Side-chain swaps in a nanobody against a bacterial Sel1 repeat family protein

The target is a Sel1 repeat family protein from bacteria, or possibly one domain of it: MNETPSPRPLSQAGEEDKTRLLPPAGEERVEKFRATLVGSEPPAGASLALQTLWWEAKGDWQKAHACAQKDEGLTGSIVHAYLHRKEGDLSNARYWYNRAGRPPVEGPFEDEWAALAAELLSA

The starting binder is a nanobody, numbered sequentially along its chain: QLQLVESGGGLVQAGGSMRLSCAASRNIDHLITGWHRQAPGKQRELVAKIYHFLPDYADSVKGRFTISRDNTKNTVYLQMNSLKVEDTAVYYCAAGRTSSDKYYWGQGTQVTVSS

Backbone model:
């Protein structure tokens, strides 16, 4: 009979664990992108879709929306859907998800933000 | 529909510390949340706000106050250190969408800093 090992408690402190897993490359890129939020402007060379997510995270909905409107492709459509879902305009959000060829997203907004950032940073 | 309830106010000596709490009746993950204050005879002013775990502070409180948010408890906190008599005010919790300038407000909690 095979037993799966129990997961280690994350709260356990003390001894350094040499088997610690490095975060996947996508998560590392997202954390680097998130770290740029301390600045006053998006990272140089960020796509319009990435700038949409950046300004939304800063709480500047108007700048975020303007960036999304300038990106007429699929990446612009998906970040546009996110903006409208977060503002509570669900009918408009569904329009943009449909235009992006994606199902509407449910669940925590931070999870959607991170997933979109990972996708856009890997492109 | 969103209810905000402040707690933690009271009387404190200058130089002291106080922590305010704001309990929200619903999930606030998607909202900008923060604290405003109104001293007697003055207009209500922003003290601190937090969105996407990024705090922003009025110049008068930078380095002395810390805002934080616990989304699992739907609660916003304001840690106030090195309090001054000038910090005396009614403190209001506020929450709203970033796409709107309409906010939900709590009832306020009095903070009084004595010299």
């Amino acid at each position: 009979m095979n037993e799966t090992p129990s997961p280690r408690p994350l709260s356990q402190a003390g001894e350094e664990d040499k088997t610690r897993l490095l975060p996947p490359a996508g998560e590392e890129r997202v954390e680097k992108f998130r770290a740029t939020l301390v600045g006053s402007e998006p990272p140089a060379g960020a796509s319009l879709a990435l700038q949409t997510l950046w300004w939304e995270a800063k709480g500047d909905w108007q700048k975020a929306h303007a960036c999304a409107q300038k990106d007429e492709g699929l990446t612009g459509s998906i970040v546009h859907a996110y903006l409208h879902r977060k503002e509570g305009d669900l009918s408009n959000a569904r329009y943009w998800y449909n235009r992006a060829g994606r199902p509407p997203v449910e669940g925590p907004f931070e999870d959607e933000w991170a997933a979109l950032a990972a996708e856009l940073l890997s492109a | 529909q969103l209810q905000l309830v402040e707690s933690g106010g009271g009387l404190v000596q200058a130089g002291g510390s106080m922590r305010l709490s704001c309990a929200a009746s619903r999930n606030i993950d998607h909202l900008i949340t923060g604290w405003h204050r109104q001293a007697p005879g003055k207009q209500r002013e922003l003290v601190a706000k937090i969105y996407h775990f990024l705090p922003d502070y009025a110049d008068s409180v930078k380095g002395r106050f810390t805002i934080s948010r616990d989304n699992t408890k739907n609660t916003v906190y304001l840690q106030m250190n090195s309090l001054k008599v000038e910090d005396t005010a009614v403190y209001y919790c506020a929450a709203g969408r970033t796409s709107s300038d309409k906010y939900y407000w709590g009832q306020g909690t009095q903070v009084t800093v004595s010299s």

Every structure and outcome here comes from computational prediction, and none has been confirmed by experiment.

Does p.His30Leu/p.Ser99Val strengthen, weaken or preserve binding? It weakens it greatly, by this prediction, so the starting design remains the running best. There, His30 in the binder's CDR1 loop rests against target Lys86 and Phe109, while Ser99 in CDR3 lies on target Trp61 and hydrogen bonds to Glu87. Valine has no hydroxyl to keep that bond, but the mutant cannot be placed reliably on the target, and the blame cannot be divided between the swaps.

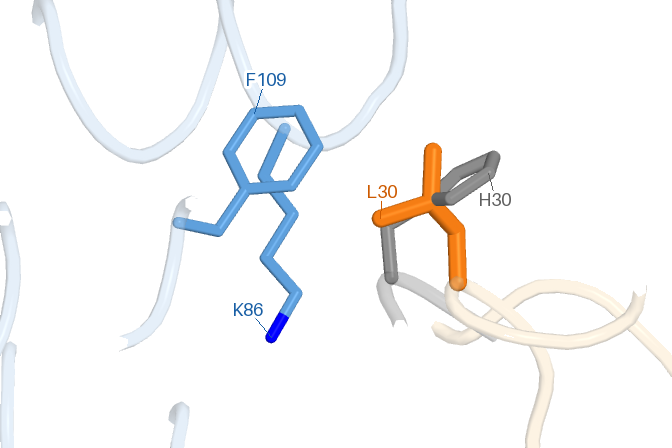
The p.His30Leu swap beside target Lys86 and Phe109, with the old side chain gray, the new one orange and target residues blue. The close-ups each come from a single predicted structure, whose polar contacts are dashed; the text goes by what most predictions agree on, which may be fewer bonds.

Would p.His52Tyr bind more weakly than the running best, or more strongly? Much more weakly, the prediction says. His52 in CDR2 fits against target Ala57 and Trp113, and with tyrosine no dependable binding arrangement emerges. The larger ring may need more room than this spot offers.

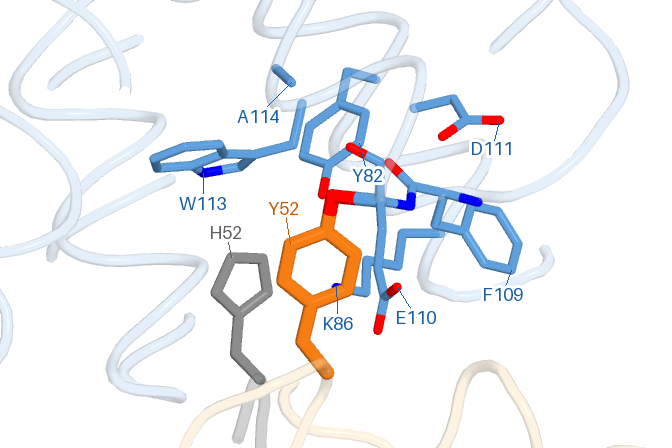
The p.His52Tyr swap among target residues including Lys86, Glu110 and Trp113.

After p.Phe53His, does the binder attach better than before? No, it is predicted to attach about as well, and the swap is not kept. Phe53 in CDR2 only grazes target Glu110, and histidine finds no lasting partner. Binder Leu54 also loses its contact with target Lys58, at little apparent cost.

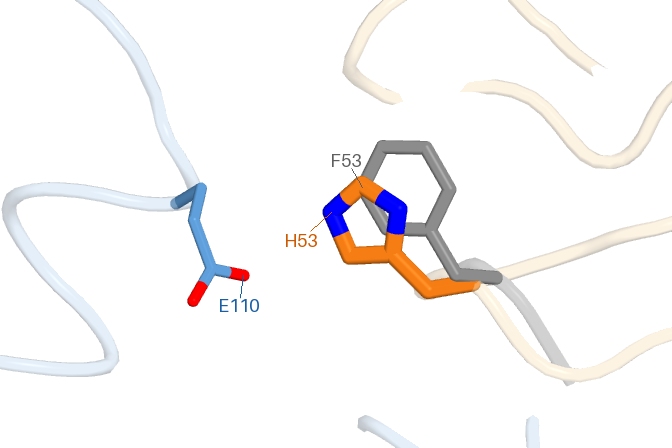
The p.Phe53His swap with target Glu110.

Does p.His30Trp hurt binding? Yes, predicted binding suffers. The mutant yields no trustworthy complex, so the tryptophan's contacts are unknown. A reasonable inference is that its double ring is too bulky for the place histidine occupies against target Lys86 and Phe109.

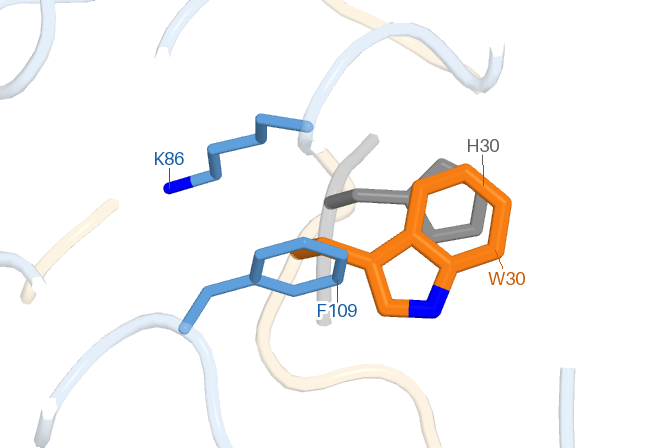
The p.His30Trp swap with target Lys86 and Phe109.

What does p.His30Asp/p.Ser99Tyr do to binding? It impairs the modelled binding and leaves the nanobody's placement uncertain. Aspartate brings a negative charge to where histidine meets target Lys86 and Phe109, and tyrosine puts a large ring where a small serine meets target Trp61 and Glu87. Either change, or both, could be responsible.

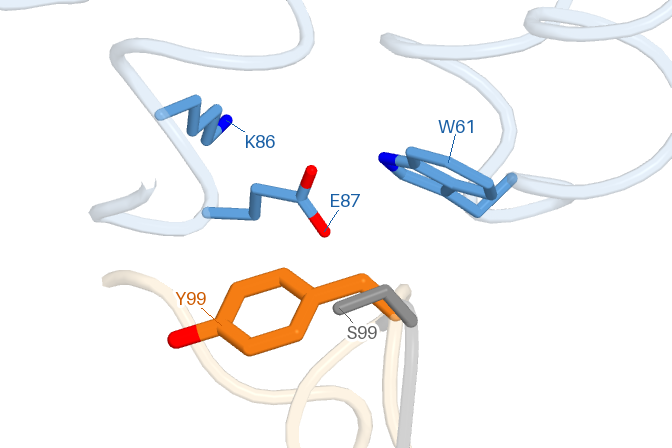
The p.Ser99Tyr swap with target Trp61, Lys86 and Glu87.

Is p.Phe53Met/p.Arg97Gly likely to gain or lose affinity? It is expected to lose affinity. Arg97 in CDR3 lies along target Glu87 and hydrogen bonds to the backbone of Lys86 and Glu87. Glycine removes that side chain and may loosen the loop. Since binder Phe53 makes so little contact, the arginine is the more obvious suspect, but the mutant has no reliable structure and neither swap is tested alone.

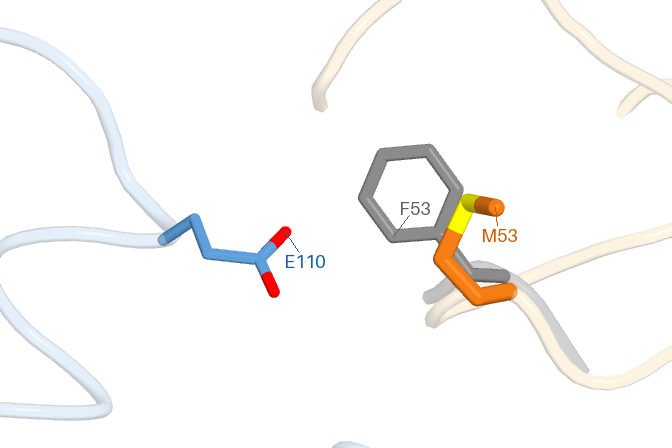
The p.Phe53Met swap laid onto the earlier design's pose, with target Glu110.

What is your best estimate for p.Asp29Glu: stronger, weaker or unchanged binding? Stronger, by the computed estimate, and this mutant becomes the running best. Asp29 in CDR1 hydrogen bonds to the backbone of target Phe109 but sits near the like charge of Glu110. Glu29 bonds to the backbone of both residues and rests against target Pro108 and Phe109, while binder His52 gains a hydrogen bond to target Glu110. The charge is unchanged, so the benefit probably comes from the reach of the extra methylene group.

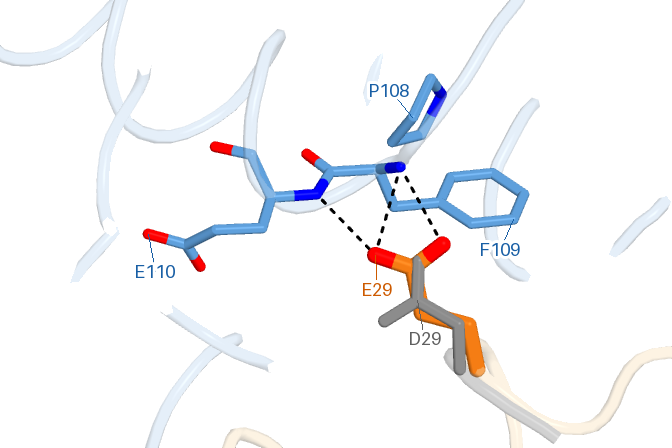
The p.Asp29Glu swap with target Pro108, Phe109 and Glu110.

Would p.His52Asn/p.Thr98Ala be a weaker or a stronger binder than the running best? Stronger, according to the prediction, and both swaps are carried forward. Binder His52 lies against target Ala57 and Trp113 and bonds to Glu110, whereas Asn52 hydrogen bonds to the backbone of target Ala57 and to Lys86. A compact amide can both donate and accept hydrogen bonds, which suits those partners. In CDR3, Ala98 touches target Gly59 just as threonine does. The visible change is thus at position 52, though the gain can be credited only to the pair.

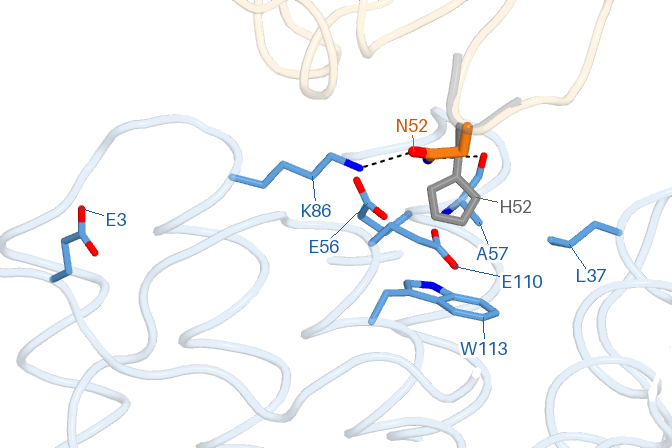
The p.His52Asn swap among target residues including Ala57, Lys86, Glu110 and Trp113.

Does the binder hold the target better after p.Tyr51His? No, it is predicted to hold far less well. Tyr51 in CDR2 hydrogen bonds to target Glu56 and spreads across Glu56, Ala57, Gly59 and Lys86. Histidine bonds to Glu56 and its backbone, but lies against only Ala57 and Gly59. The nanobody shifts, and its Asn52 trades the target's Ala57 backbone for Glu56. Keeping a hydrogen bond apparently cannot replace the fit of the longer ring.

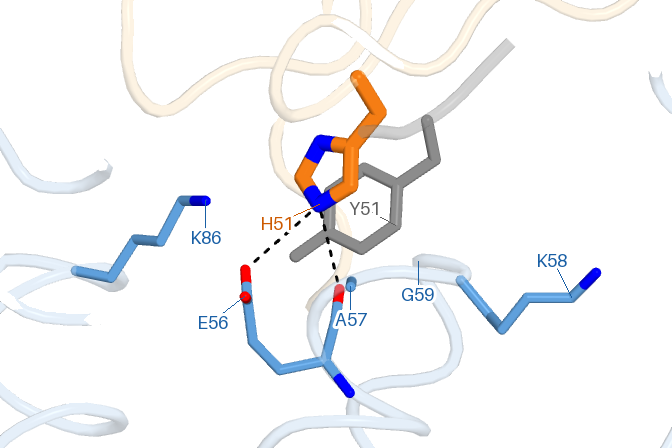
The p.Tyr51His swap with target Glu56 through Gly59 and Lys86.

If you were to order p.Tyr51Lys/p.Ala98Ser, should you expect binding to suffer? Yes, the predicted loss is large, and no convincing complex forms. Lysine might seem a good partner for target Glu56, but it lacks tyrosine's flat face and could be repelled by target Lys86. Serine adds a hydroxyl where binder Ala98 meets target Gly59, and its share of the loss is unknown.

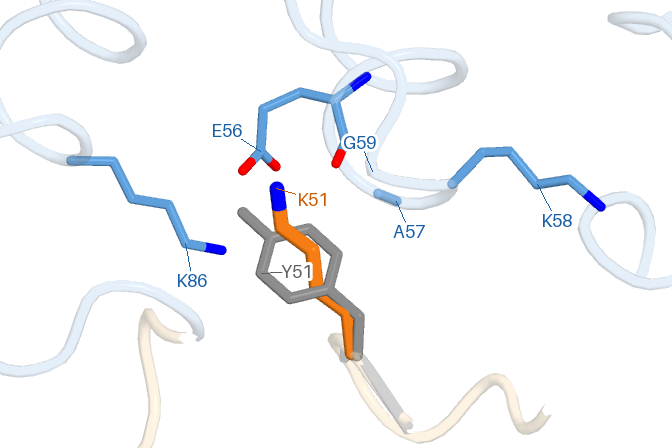
The p.Tyr51Lys swap laid onto the earlier design's pose, with target Glu56 through Gly59 and Lys86.

How does p.Glu29Ile affect binding? It impairs it, as modelled. Glutamate's contacts with target Pro108, Phe109 and Glu110 disappear, and isoleucine settles on nothing in their place. Binder His30 and Tyr51 also stop resting against target Lys86. A branched hydrocarbon cannot hydrogen bond to the target's backbone, and losing that tether may unsettle other contacts.

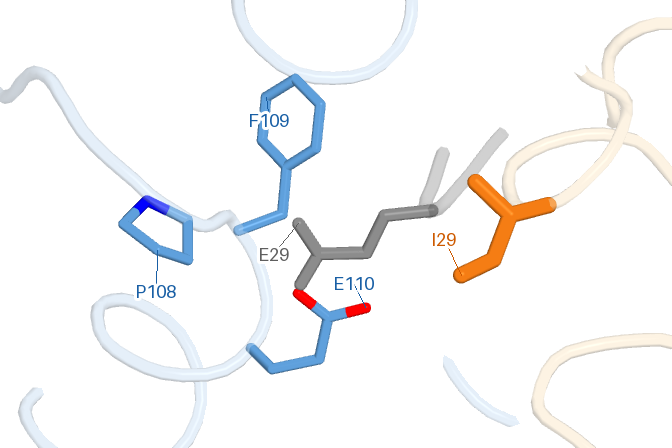
The p.Glu29Ile swap with target Pro108, Phe109 and Glu110.

Should p.His30Asn gain affinity or lose it? It is predicted to gain, and the swap joins the running best. Asn30 keeps histidine's contacts with target Lys86 and Phe109 and adds a hydrogen bond to the Lys86 backbone, while binder Arg97 gives up its own bond to that backbone. A small, neutral hydrogen bond donor seems to suit this site. That reading fits the earlier mutants, since tryptophan is bulky and the side chains of leucine and aspartate cannot donate, although those two come with second swaps.

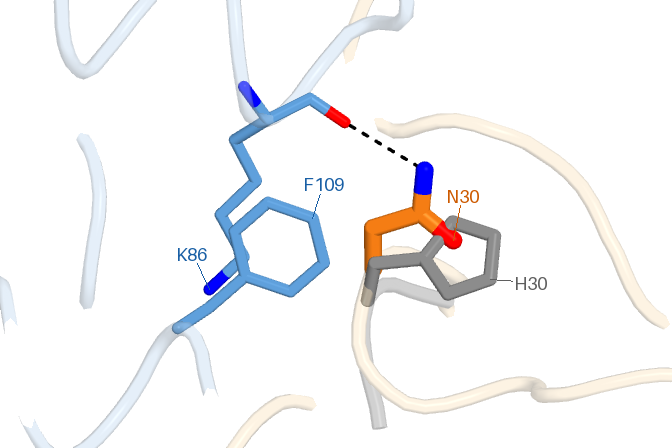
The p.His30Asn swap with target Lys86 and Phe109.

Will p.Glu29Phe/p.Arg97His strengthen binding, weaken it or preserve it? It weakens it sharply, by the computed estimate. Phe29 makes no persistent contact where glutamate engages the target from Pro108 to Glu110. His97 merely brushes target Lys86, where arginine lies along target Glu87 and bonds to its backbone. Both swaps exchange a long polar side chain for a ring, and both may contribute.

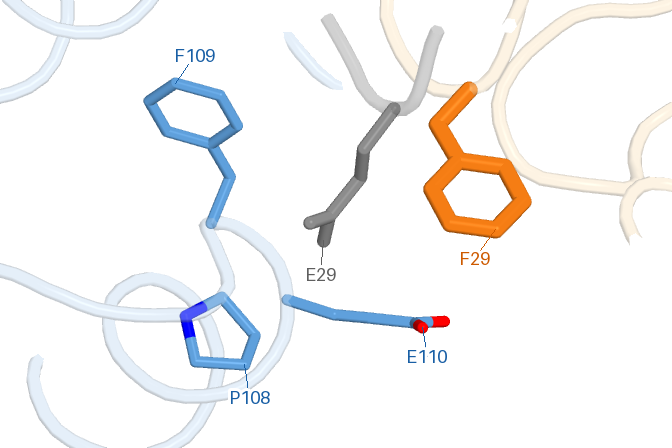
The p.Glu29Phe swap with target Pro108, Phe109 and Glu110.

Would p.Ser99Met bind more loosely or more tightly than the running best? Far more loosely, the prediction suggests, with no well-defined position on the target. Methionine cannot reproduce serine's hydrogen bond to target Glu87 and may crowd target Trp61. This lone swap suggests that valine and tyrosine, also larger than serine, could have contributed to the losses in their double mutants.

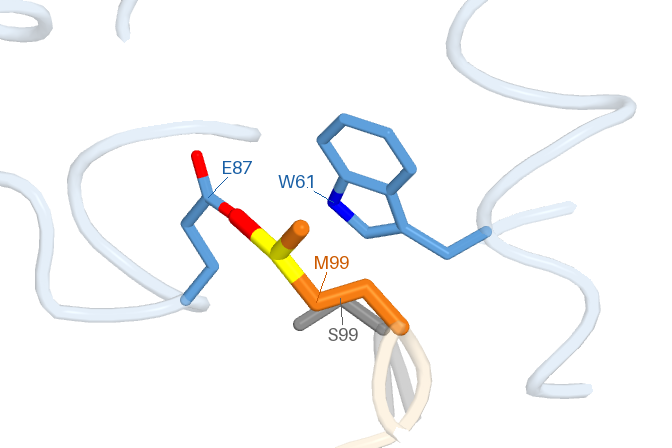
The p.Ser99Met swap with target Trp61 and Glu87.

With p.Gly96Lys, does the binder attach better than before? Yes, it is predicted to attach better, and this mutant becomes the running best. Neither glycine nor lysine at this CDR3 position touches the target consistently, so the contacts do not explain the gain.

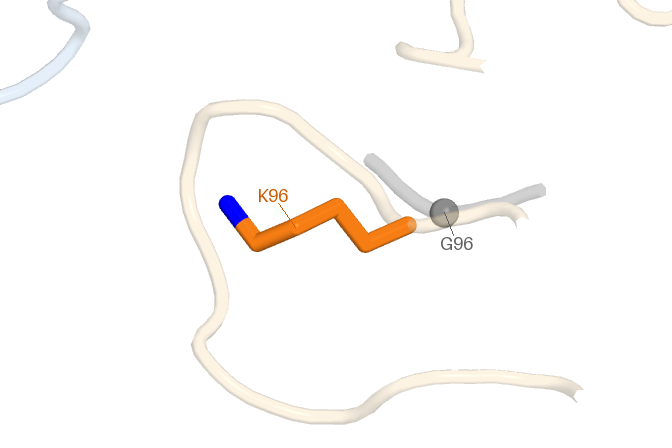
The p.Gly96Lys swap, with no target residue near enough to be drawn.

Does p.Ile32Tyr do binding any harm? Yes, computed binding suffers. Ile32 in CDR1 only skims target Gly59, whereas tyrosine presses against it and hydrogen bonds to its backbone. However, binder Ala98 loses its own contact with that glycine, and binder Tyr51 no longer rests on target Lys86. The new contacts seem to cost more than they bring.

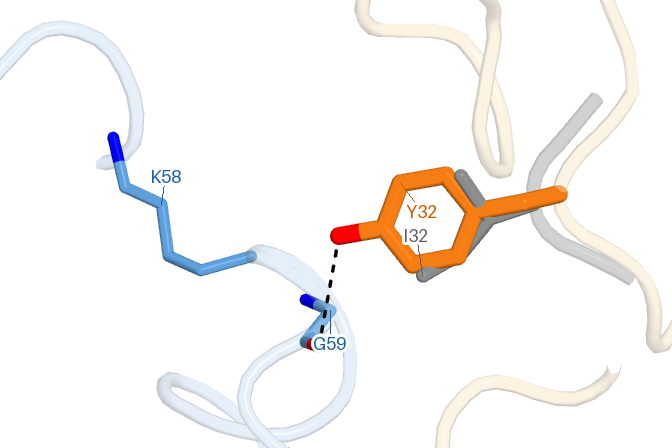
The p.Ile32Tyr swap with target Lys58 and Gly59.

What does p.Tyr51Pro do to binding? It severely impairs it in the prediction. Proline touches only target Lys58, giving up tyrosine's broad packing and its bond to Glu56. Binder Asn52 now bonds to target Glu56 instead of the Ala57 backbone, and both it and binder Phe53 lean on that alanine. Binder Leu54 and Ala98 lose target Lys58 and Gly59, respectively. As with histidine and lysine, the likely problem is the missing tyrosine ring, and proline may also distort the backbone.

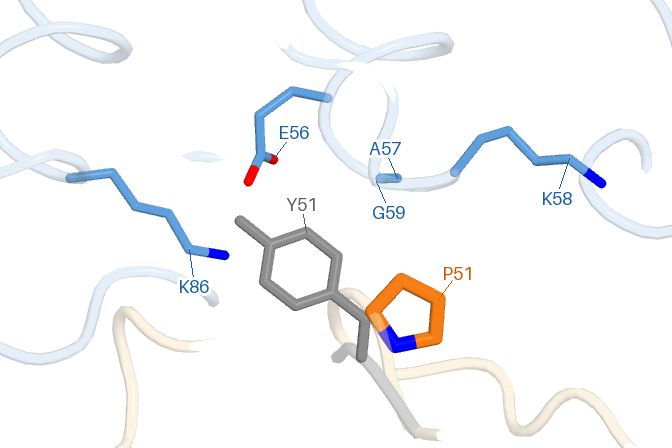
The p.Tyr51Pro swap with target Glu56 through Gly59 and Lys86.

The best design overall carries p.Asp29Glu/p.His30Asn/p.His52Asn/p.Gly96Lys/p.Thr98Ala. It is predicted to bind far better than the start, and its interface is modelled with confidence.

Its sequence is: QLQLVESGGGLVQAGGSMRLSCAASRNIENLITGWHRQAPGKQRELVAKIYNFLPDYADSVKGRFTISRDNTKNTVYLQMNSLKVEDTAVYYCAAKRASSDKYYWGQGTQVTVSS

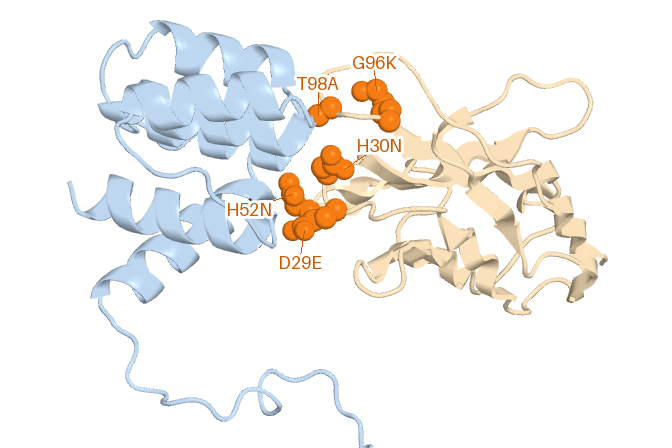
The whole final complex, with the target pale blue, the binder pale orange and the side chains that differ from the start as orange spheres.

What, then, does this target want from a binder? The predictions favor polar side chains of the right length to reach its backbone. In CDR1, that means Glu29 for the backbone of target Phe109 and Glu110, and a small, neutral Asn30 for that of target Lys86. In CDR2, they favor Tyr51, bonded to target Glu56 and spanning Ala57, Gly59 and Lys86, next to a compact Asn52 that links the target's Ala57 backbone with Lys86. Binder Phe53 and Leu54 add packing around target Leu37 in the final design, although position 53 tolerates histidine in the starting one.

In CDR3, the predictions favor a long Arg97 against target Glu87, a small Ala98 against target Gly59, and the small hydroxyl of Ser99 beside target Trp61 and Glu87. Binder Ala98 and Asn52 are supported only as a pair, Arg97 is changed only in double mutants, and Lys96 helps for no visible reason. The predictions argue against replacing binder Tyr51, putting a hydrophobic residue at position 29, or adding bulk at positions 30, 32, 52 and 99.